# Fitting a helical minibinder to a TIGR02265 family protein

A binder at this site must cover exposed hydrophobic side chains while accommodating the charges beside them. The target, a TIGR02265 family protein from Archangiaceae, presents methionines on its helices and a pair of phenylalanines on a loop, bordered by arginines and acidic residues. Burying nonpolar surface is generally favorable, but stripping water from a charge is costly unless a partner replaces it.

All structures and binding outcomes here are computed, not measured, and may be mistaken.

Target sequence: MAVNDSVGLGGAKADAWERELARRSNLVAERHTVRGMYFNGTLEALRSLGREPLVRRCVEESGESRFLDFFSYPARMHYQMVSTALPALAEEYGGAEEGLRRLGQQVAQRVWGLGVGKVMLSLSPLSPRQLQSALPMAYRTSVSFGEYEVRWMGPCSGRLTLKQDFMPYPFHEGMVKTSLDLWGGRAVRVSGRQTGGLDSECDFWWQ

The starting binder has 81 residues and meets the target with two helices: MSSEEKRKAKRAKKLQKIQDEINELMGKANAKIAKAMGEIVKSGDNESAFKKLDKARKEPDKELAELQEEYYGYDKQLNAL

In silico complex, binder last:
Amino acid sequence: MAVNDSVGLGGAKADAWERELARRSNLVAERHTVRGMYFNGTLEALRSLGREPLVRRCVEESGESRFLDFFSYPARMHYQMVSTALPALAEEYGGAEEGLRRLGQQVAQRVWGLGVGKVMLSLSPLSPRQLQSALPMAYRTSVSFGEYEVRWMGPCSGRLTLKQDFMPYPFHEGMVKTSLDLWGGRAVRVSGRQTGGLDSECDFWWQ
Amino acid sequence: MSSEEKRKAKRAKKLQKIQDEINELMGKANAKIAKAMGEIVKSGDNESAFKKLDKARKEPDKELAELQEEYYGYDKQLNAL
């Protein structure tokens, strides 16, 4: 049990998550890319907290003047931005895990507010289950890496498997939670875990 | 307004035109991709779906990479002024 996550040992937990992000960043190759909407979702999360100096620092550290949602950028650049933002997210949300989860929610809102997901929601009506089946493809249109699969365990429950993805599982819990919320799932719950060095699973349910 | 300020304004307008071109390209590309994904998701054949997705995004992604290079080329020139 993660004793004391809720007790406010955030500094120790922030250090642990900062070390994990650094480990993951060392495994990122130059060929790995993510779309600019990941950066813009991250920056918007910081803006919504009133952290304008940190937003400016993140952009300056990236070496880019701005990010365009549909462009592809080195994934290490985004990973560095998340690492720079994590202490502030952890402070605001009561811990690094919740900070990452809330970040994943914000990024998913931007991803599905643009791109392929927006168009899919406007086509023929699809059920939350049908739309959740497309989640691995949404990852594939957003990043240049990873293996993503949904396995169904019931009509409204299943598991997203993520292999060779550099974000830790709390980020993906947020992505999945927001996706199902947008698709009309009710009382959505997501519970993730690490299953390998860059591998994780997110179990999900809705009513 | 100085000649330098006029050139910066012109380049900023060019950057906005490229952004508009990107939005149009991605709008059309995303519509085709989403339609293909919807058809494939209904079939339940994930392997075929990923192959069709990769095929459908190949040309739009190539055009987008060219626009990205052009965009930052102008952006760099603007910042040098």

Each trial mutates the current lead, which is replaced only when a variant is predicted to improve on it. Residues belong to the binder unless labelled as the target's.

## 1. Y72R

Y72, on helix 2, rests against target E64, F71 and Y73, and hydrogen-bonds to target Y73 and the backbone of target R66. Against the target, the Y72R form is predicted to perform on a par with the current lead. Arginine trades that network for a salt bridge to target E64, apparently an even exchange, so the starting design stays.

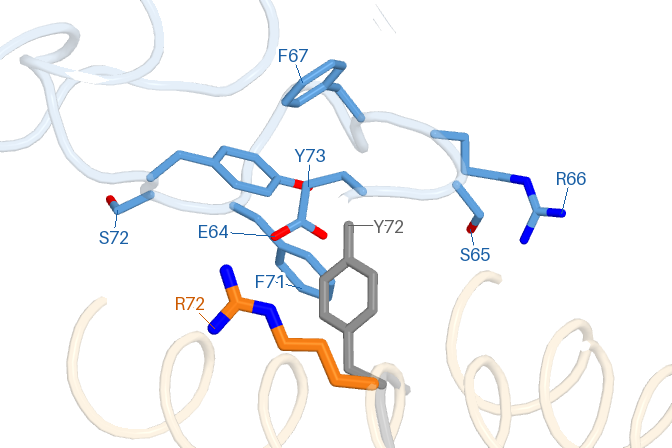
Y72R, with the old side chain in gray, the new in orange, and target residues including E64, R66, F71 and Y73 in blue. Each close-up shows one of several predicted models, with close polar atoms joined by dashes; some don't hold up in repeat predictions, and the text doesn't count them.

## 2. K35D and D61Q

K35, on helix 1, has no steady partner, while D61, on helix 2, forms a salt bridge with target R35. This variant gives a large predicted affinity loss. The binder cannot be placed with confidence, so there are no new contacts to interpret. Losing the charge pair may contribute, but K35D could also matter.

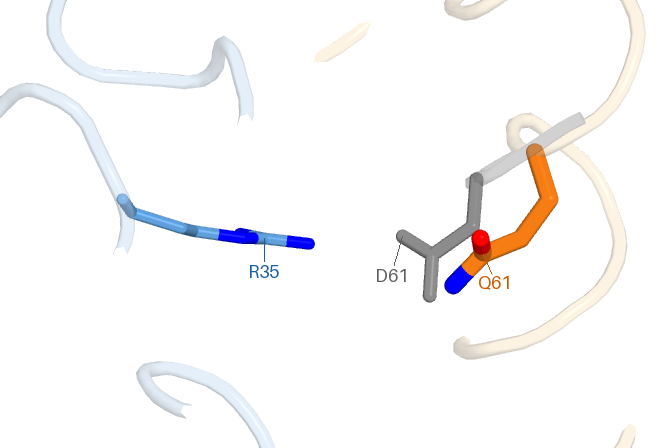
D61Q with target R35.

## 3. I40M and Q68N

I40, on helix 1, grazes target M137. Q68, on helix 2, lies against target F71 and hydrogen-bonds to the backbone of target S72. Our model estimates that the pair greatly diminishes binding. M40 brushes target S133, and N68 keeps target F71 but loses the hydrogen bond. Asparagine, one carbon shorter, may fall short of the backbone, though its effect is not isolated.

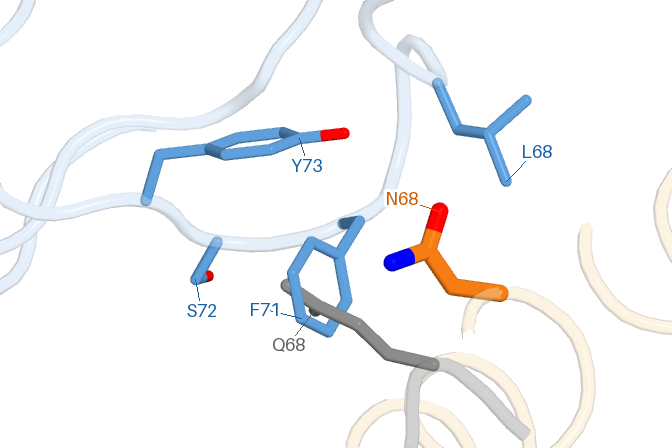
Q68N with target L68, F71, S72 and Y73.

## 4. K35L and Q68E

Leucine replaces the unpartnered K35, and glutamate replaces Q68 beside target F71 and S72. This form is predicted to perform far worse than the current lead, and no reliable bound arrangement emerges. Glutamate has glutamine's length but normally cannot donate a side-chain hydrogen bond, a possible explanation that leaves the role of K35L open.

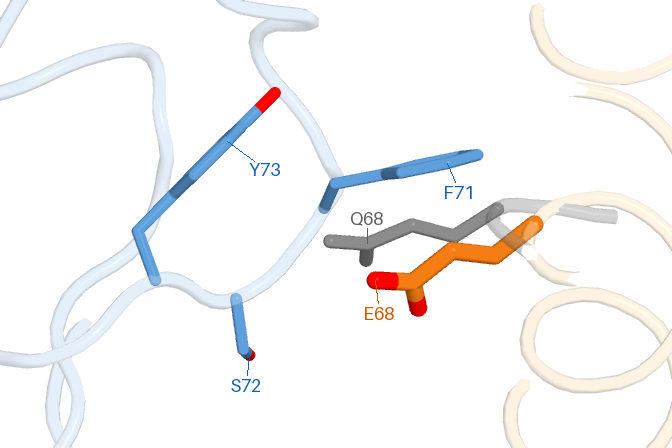
Q68E with target F71, S72 and Y73.

## 5. L15V

L15, on helix 1, only skims target R66. The valine variant yields roughly unchanged predicted affinity. V15 makes no steady contact. Elsewhere, Y72 exchanges its hydrogen bonds for one to target E64 and leaves target F71, while N79 gains a hydrogen bond to target S65. This end of the interface seems to allow alternative arrangements.

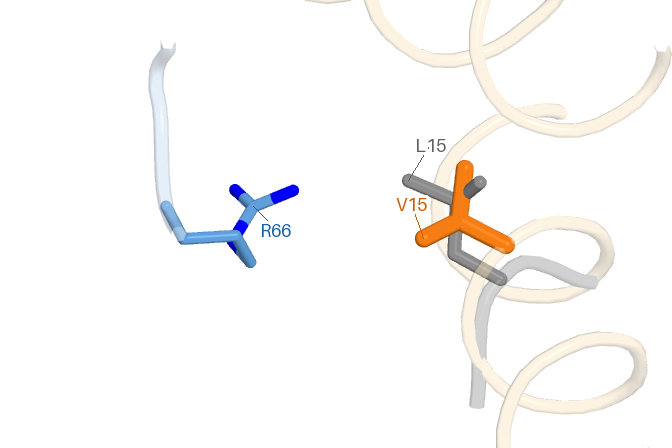
L15V with target R66.

## 6. D54N

D54, on helix 2, forms a salt bridge with target R140. Our model estimates that D54N diminishes binding. N54 has no stable contact with the target. Because asparagine is nearly the same size as aspartate and is the only mutation, the negative charge is probably what this position contributes.

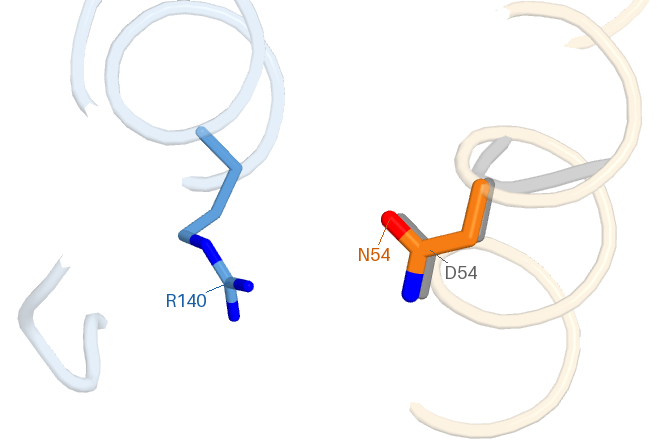
D54N with target R140.

## 7. D61G and Y72R

D61 pairs with target R35, and Y72 sits among target E64, R66, F71 and Y73. The doubly mutated form is predicted to perform far worse than the current lead. R72 pairs with target E64, G61 has no partner, and F50 and L53 lose some packing. Since Y72R alone is neutral on this lead, suspicion falls on glycine, which removes a salt bridge and tends to destabilize helices.

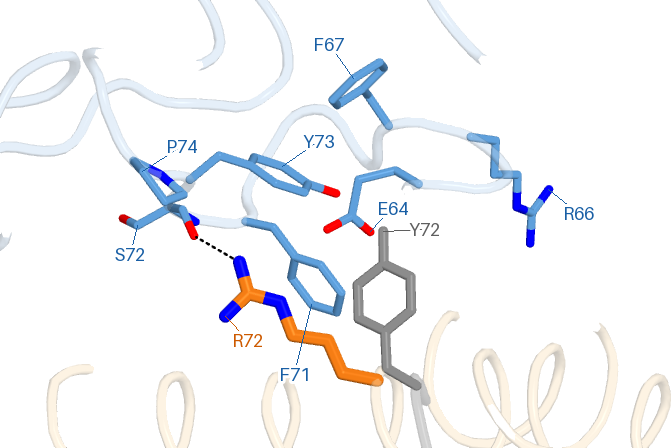
Y72R with target residues including E64, R66, F71 and Y73.

## 8. A34M and A49Y

A34, on helix 1, touches target V119 and M120, while A49, on helix 2, touches target M137. This variant brings a large predicted affinity gain and becomes the current lead, carrying both mutations forward.

M34 reaches target W112, V116 and M120, and Y49 lies against target M137. Elsewhere, M26 gains target F71, and N30 gains target F70 and a hydrogen bond to target R35, although some other helix 1 contacts lapse. Larger side chains plausibly cover hydrophobic surface that alanine leaves exposed, but neither mutation can be credited separately.

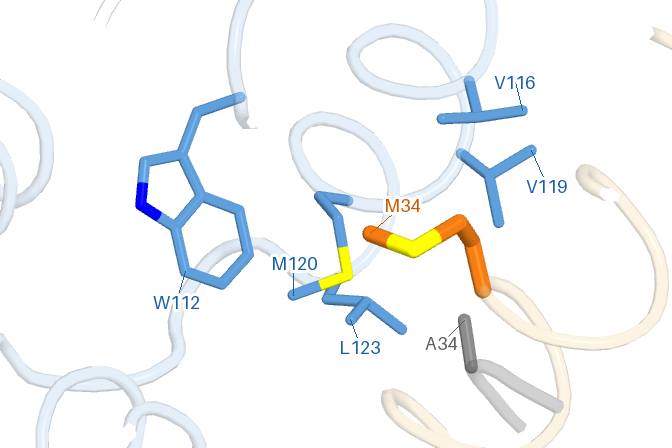
A34M with target W112, V116, V119, M120 and L123.

## 9. F50W and L67I

On helix 2, F50 sits against target P136, M137 and R140, and L67 grazes target F71. Our model estimates that the pair weakens binding. W50 keeps the same partners, while I67 loses its light contact. M34 leaves target W112 and Y71 loses its hydrogen bond to target R66, despite gains along helix 1. Either the bulkier ring or the branched isoleucine might disturb the fit.

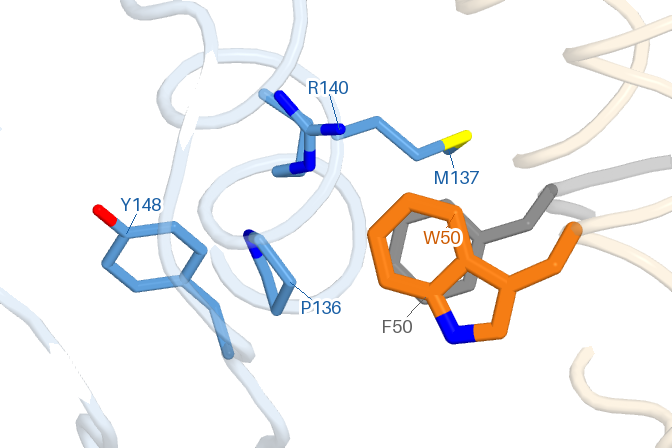
F50W with target P136, M137, R140 and Y148.

## 10. I33Y

I33, on helix 1, lightly contacts target R35 and T141. The I33Y form is expected to perform far worse than the current lead. Y33 merely brushes target R35 and V116, and the binder shifts, losing contacts made by M26, N30 and M34. The ring probably lacks room: a lightly engaged residue does not necessarily face an empty pocket.

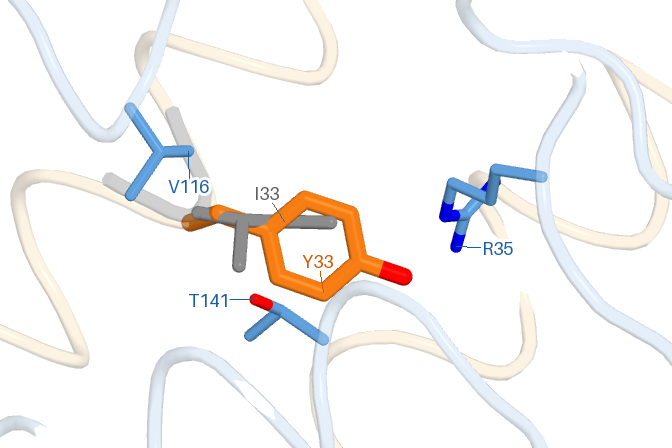
I33Y with target R35, V116 and T141.

## 11. F50Y and Q68I

F50 covers target P136, M137 and R140, while Q68 engages target F71 and S72. The variant shows a large predicted affinity loss. In a shifted complex, Y50 gains a hydrogen bond to target R140 but leaves target P136, and I68 has no steady contact. Losing the glutamine is again a plausible cause, although the tyrosine may share responsibility.

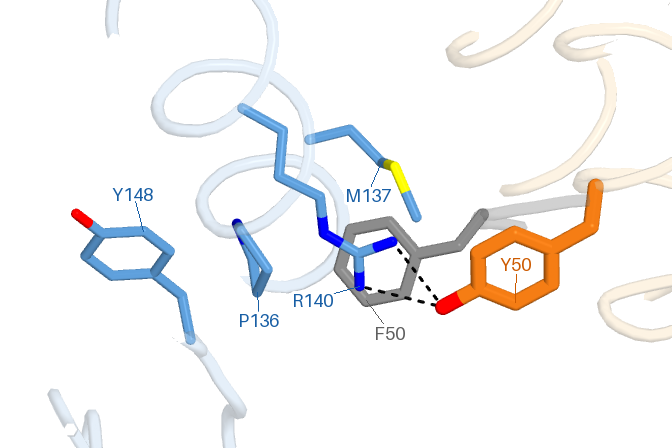
F50Y with target P136, M137, R140 and Y148.

## 12. F50L

Leucine replaces the F50 ring that meets target P136, M137 and R140. Our model estimates that F50L leaves binding about the same, so the current lead keeps phenylalanine. L50 retains only target R140, while L67 settles onto target F71. An aromatic ring seems dispensable here, perhaps because leucine still covers the arginine's nonpolar stem.

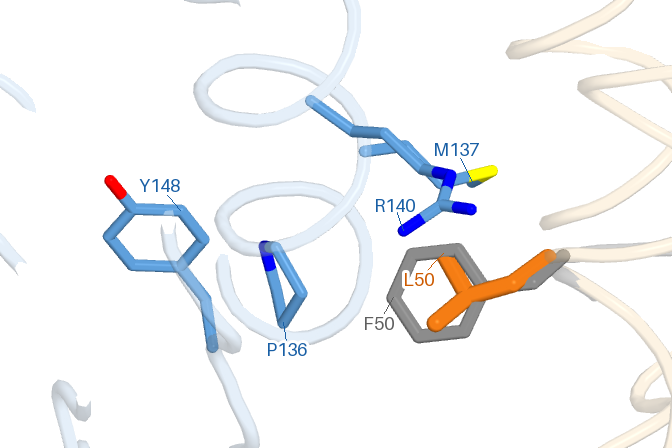
F50L with target P136, M137, R140 and Y148.

## 13. K42V and L53S

K42, on helix 1, leans on target L123 and L126. L53, on helix 2, nestles against target M137, R140 and T141. This form is predicted to perform far worse than the current lead. V42 loses contact, S53 keeps only target M137, and N30, M34 and M37 each lose an interaction. Small, polar serine probably fills leucine's space poorly, but K42V also removes packing.

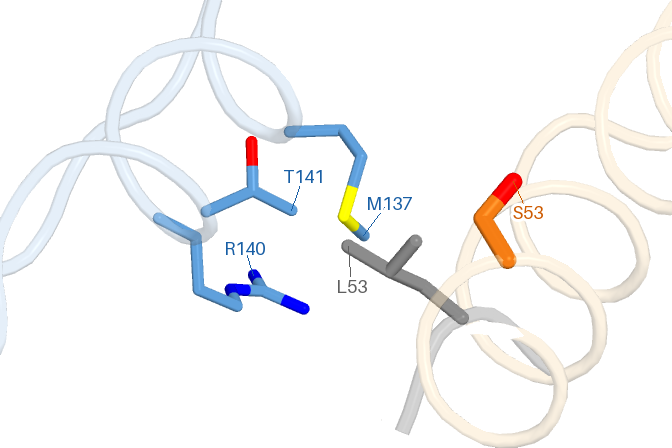
L53S with target M137, R140 and T141.

## 14. Y72R

In the current lead, Y72 touches and hydrogen-bonds to target E64 alone. The arginine variant gives a predicted affinity gain and becomes the current lead, adding Y72R to A34M and A49Y.

R72 forms a salt bridge with target E64, L64 and L67 gain target F71, and D75 hydrogen-bonds to target S65, while M34 and M37 shed some packing. The difference from trial 1 likely lies in what is surrendered: tyrosine now has a smaller network to give up for the same salt bridge.

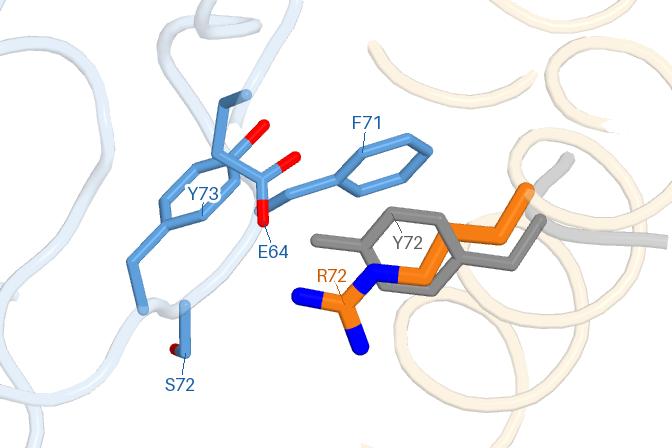
Y72R with target E64, F71, S72 and Y73.

## 15. N30F

N30, on helix 1, hydrogen-bonds to target R35 and touches target F70. Our model estimates that N30F does not appreciably change binding, and it is not kept. F30 lies against target R35, target M37 and target F70. D61 regains its salt bridge, while L64 and L67 leave target F71. The gains and losses appear to cancel.

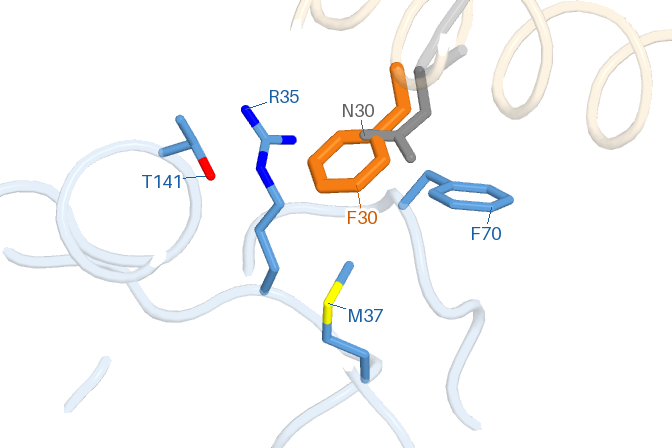
N30F with the target's R35, M37, F70 and T141.

## 16. M37V and L64F

The binder's M37, on helix 1, reaches among target M120, M137, A138 and T141. L64, on helix 2, touches target F71. This form is predicted to perform far worse than the current lead. The binder moves, V37 has no steady contact, and F64 meets target F70 instead. Valine is probably too short for the methionine's niche, although the added bulk at position 64 may contribute.

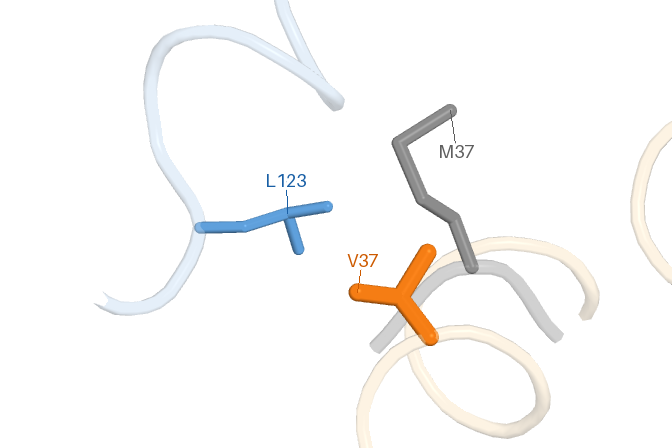
M37V with target L123, the old binder overlaid on the new pose.

## 17. R57K

R57, on helix 2, touches target T141 and hydrogen-bonds to the backbone of target R140, but sits near the similarly charged target R35. The variant comes out at about parity in predicted affinity, so arginine stays. K57 only grazes target R140 and T141. Reduced repulsion may offset the lost hydrogen bond.

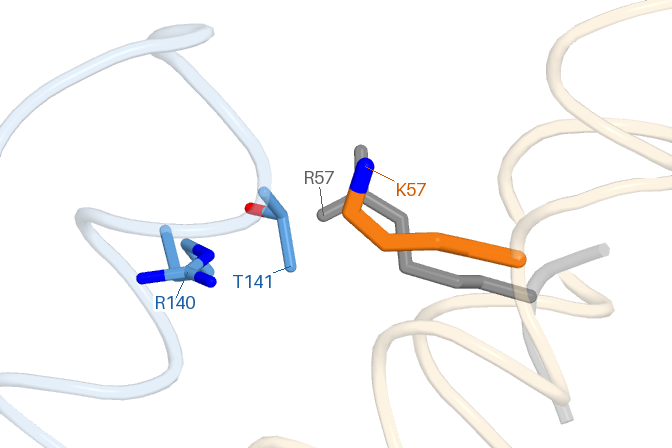
R57K with target R140 and T141.

## 18. K42S and Y49V

K42 has no steady partner in the current lead, while Y49 rests on target M137. Our model estimates that the pair sharply diminishes binding. S42 remains unengaged, V49 scarcely reaches target M137, and the binder shifts, costing M26 and N30 contacts. Loss of the large ring is a reasonable explanation, though serine could also weaken helix 1.

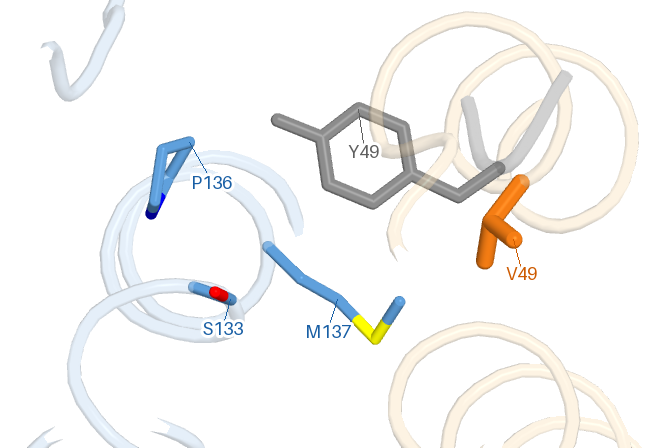
Y49V with target S133, P136 and M137.

## What this target wants from a binder

The best design comes from trial 14 and carries A34M, A49Y and Y72R. It is predicted to bind far better than the start, with a confidently modelled interface.

Final sequence: MSSEEKRKAKRAKKLQKIQDEINELMGKANAKIMKAMGEIVKSGDNESYFKKLDKARKEPDKELAELQEEYRGYDKQLNAL

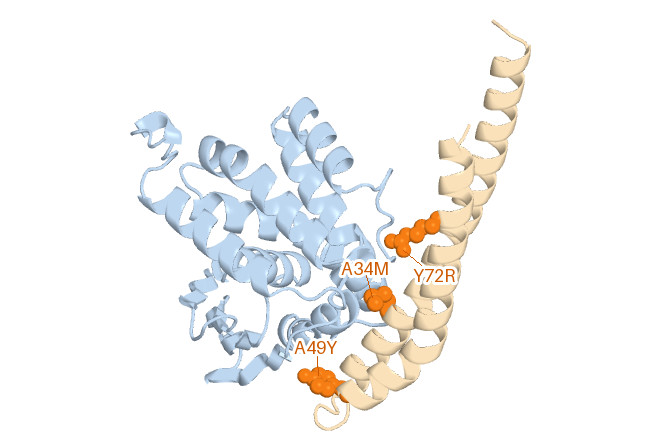
The final complex, with the target in pale blue, the binder in pale orange, and side chains that differ from the start as orange spheres.

The predictions favor substantial nonpolar side chains against the target's helices. M34, M37, I40, V41, Y49, F50 and L53 cover the region around target M120, M137 and T141. A second group, M26, L64, L67 and Y71, gathers around target F71. There they also appear to favor glutamine at position 68 for its backbone hydrogen bond, although every replacement comes with another mutation.

Among the charges, the predictions favor an acid at position 54 facing target R140 and, with M34 and Y49 present, arginine at position 72 facing target E64. Aspartate at position 61 seems worth keeping, though its salt bridge to target R35 comes and goes and is absent from the final model. Phenylalanine at 30, leucine at 50 and lysine at 57 are each tolerated.

The clearest things to avoid, on these predictions, are tyrosine at position 33 and loss of the charge at 54. Paired mutations also caution against glycine at 61, larger rings at 50, and shorter side chains at 37, 49 and 53.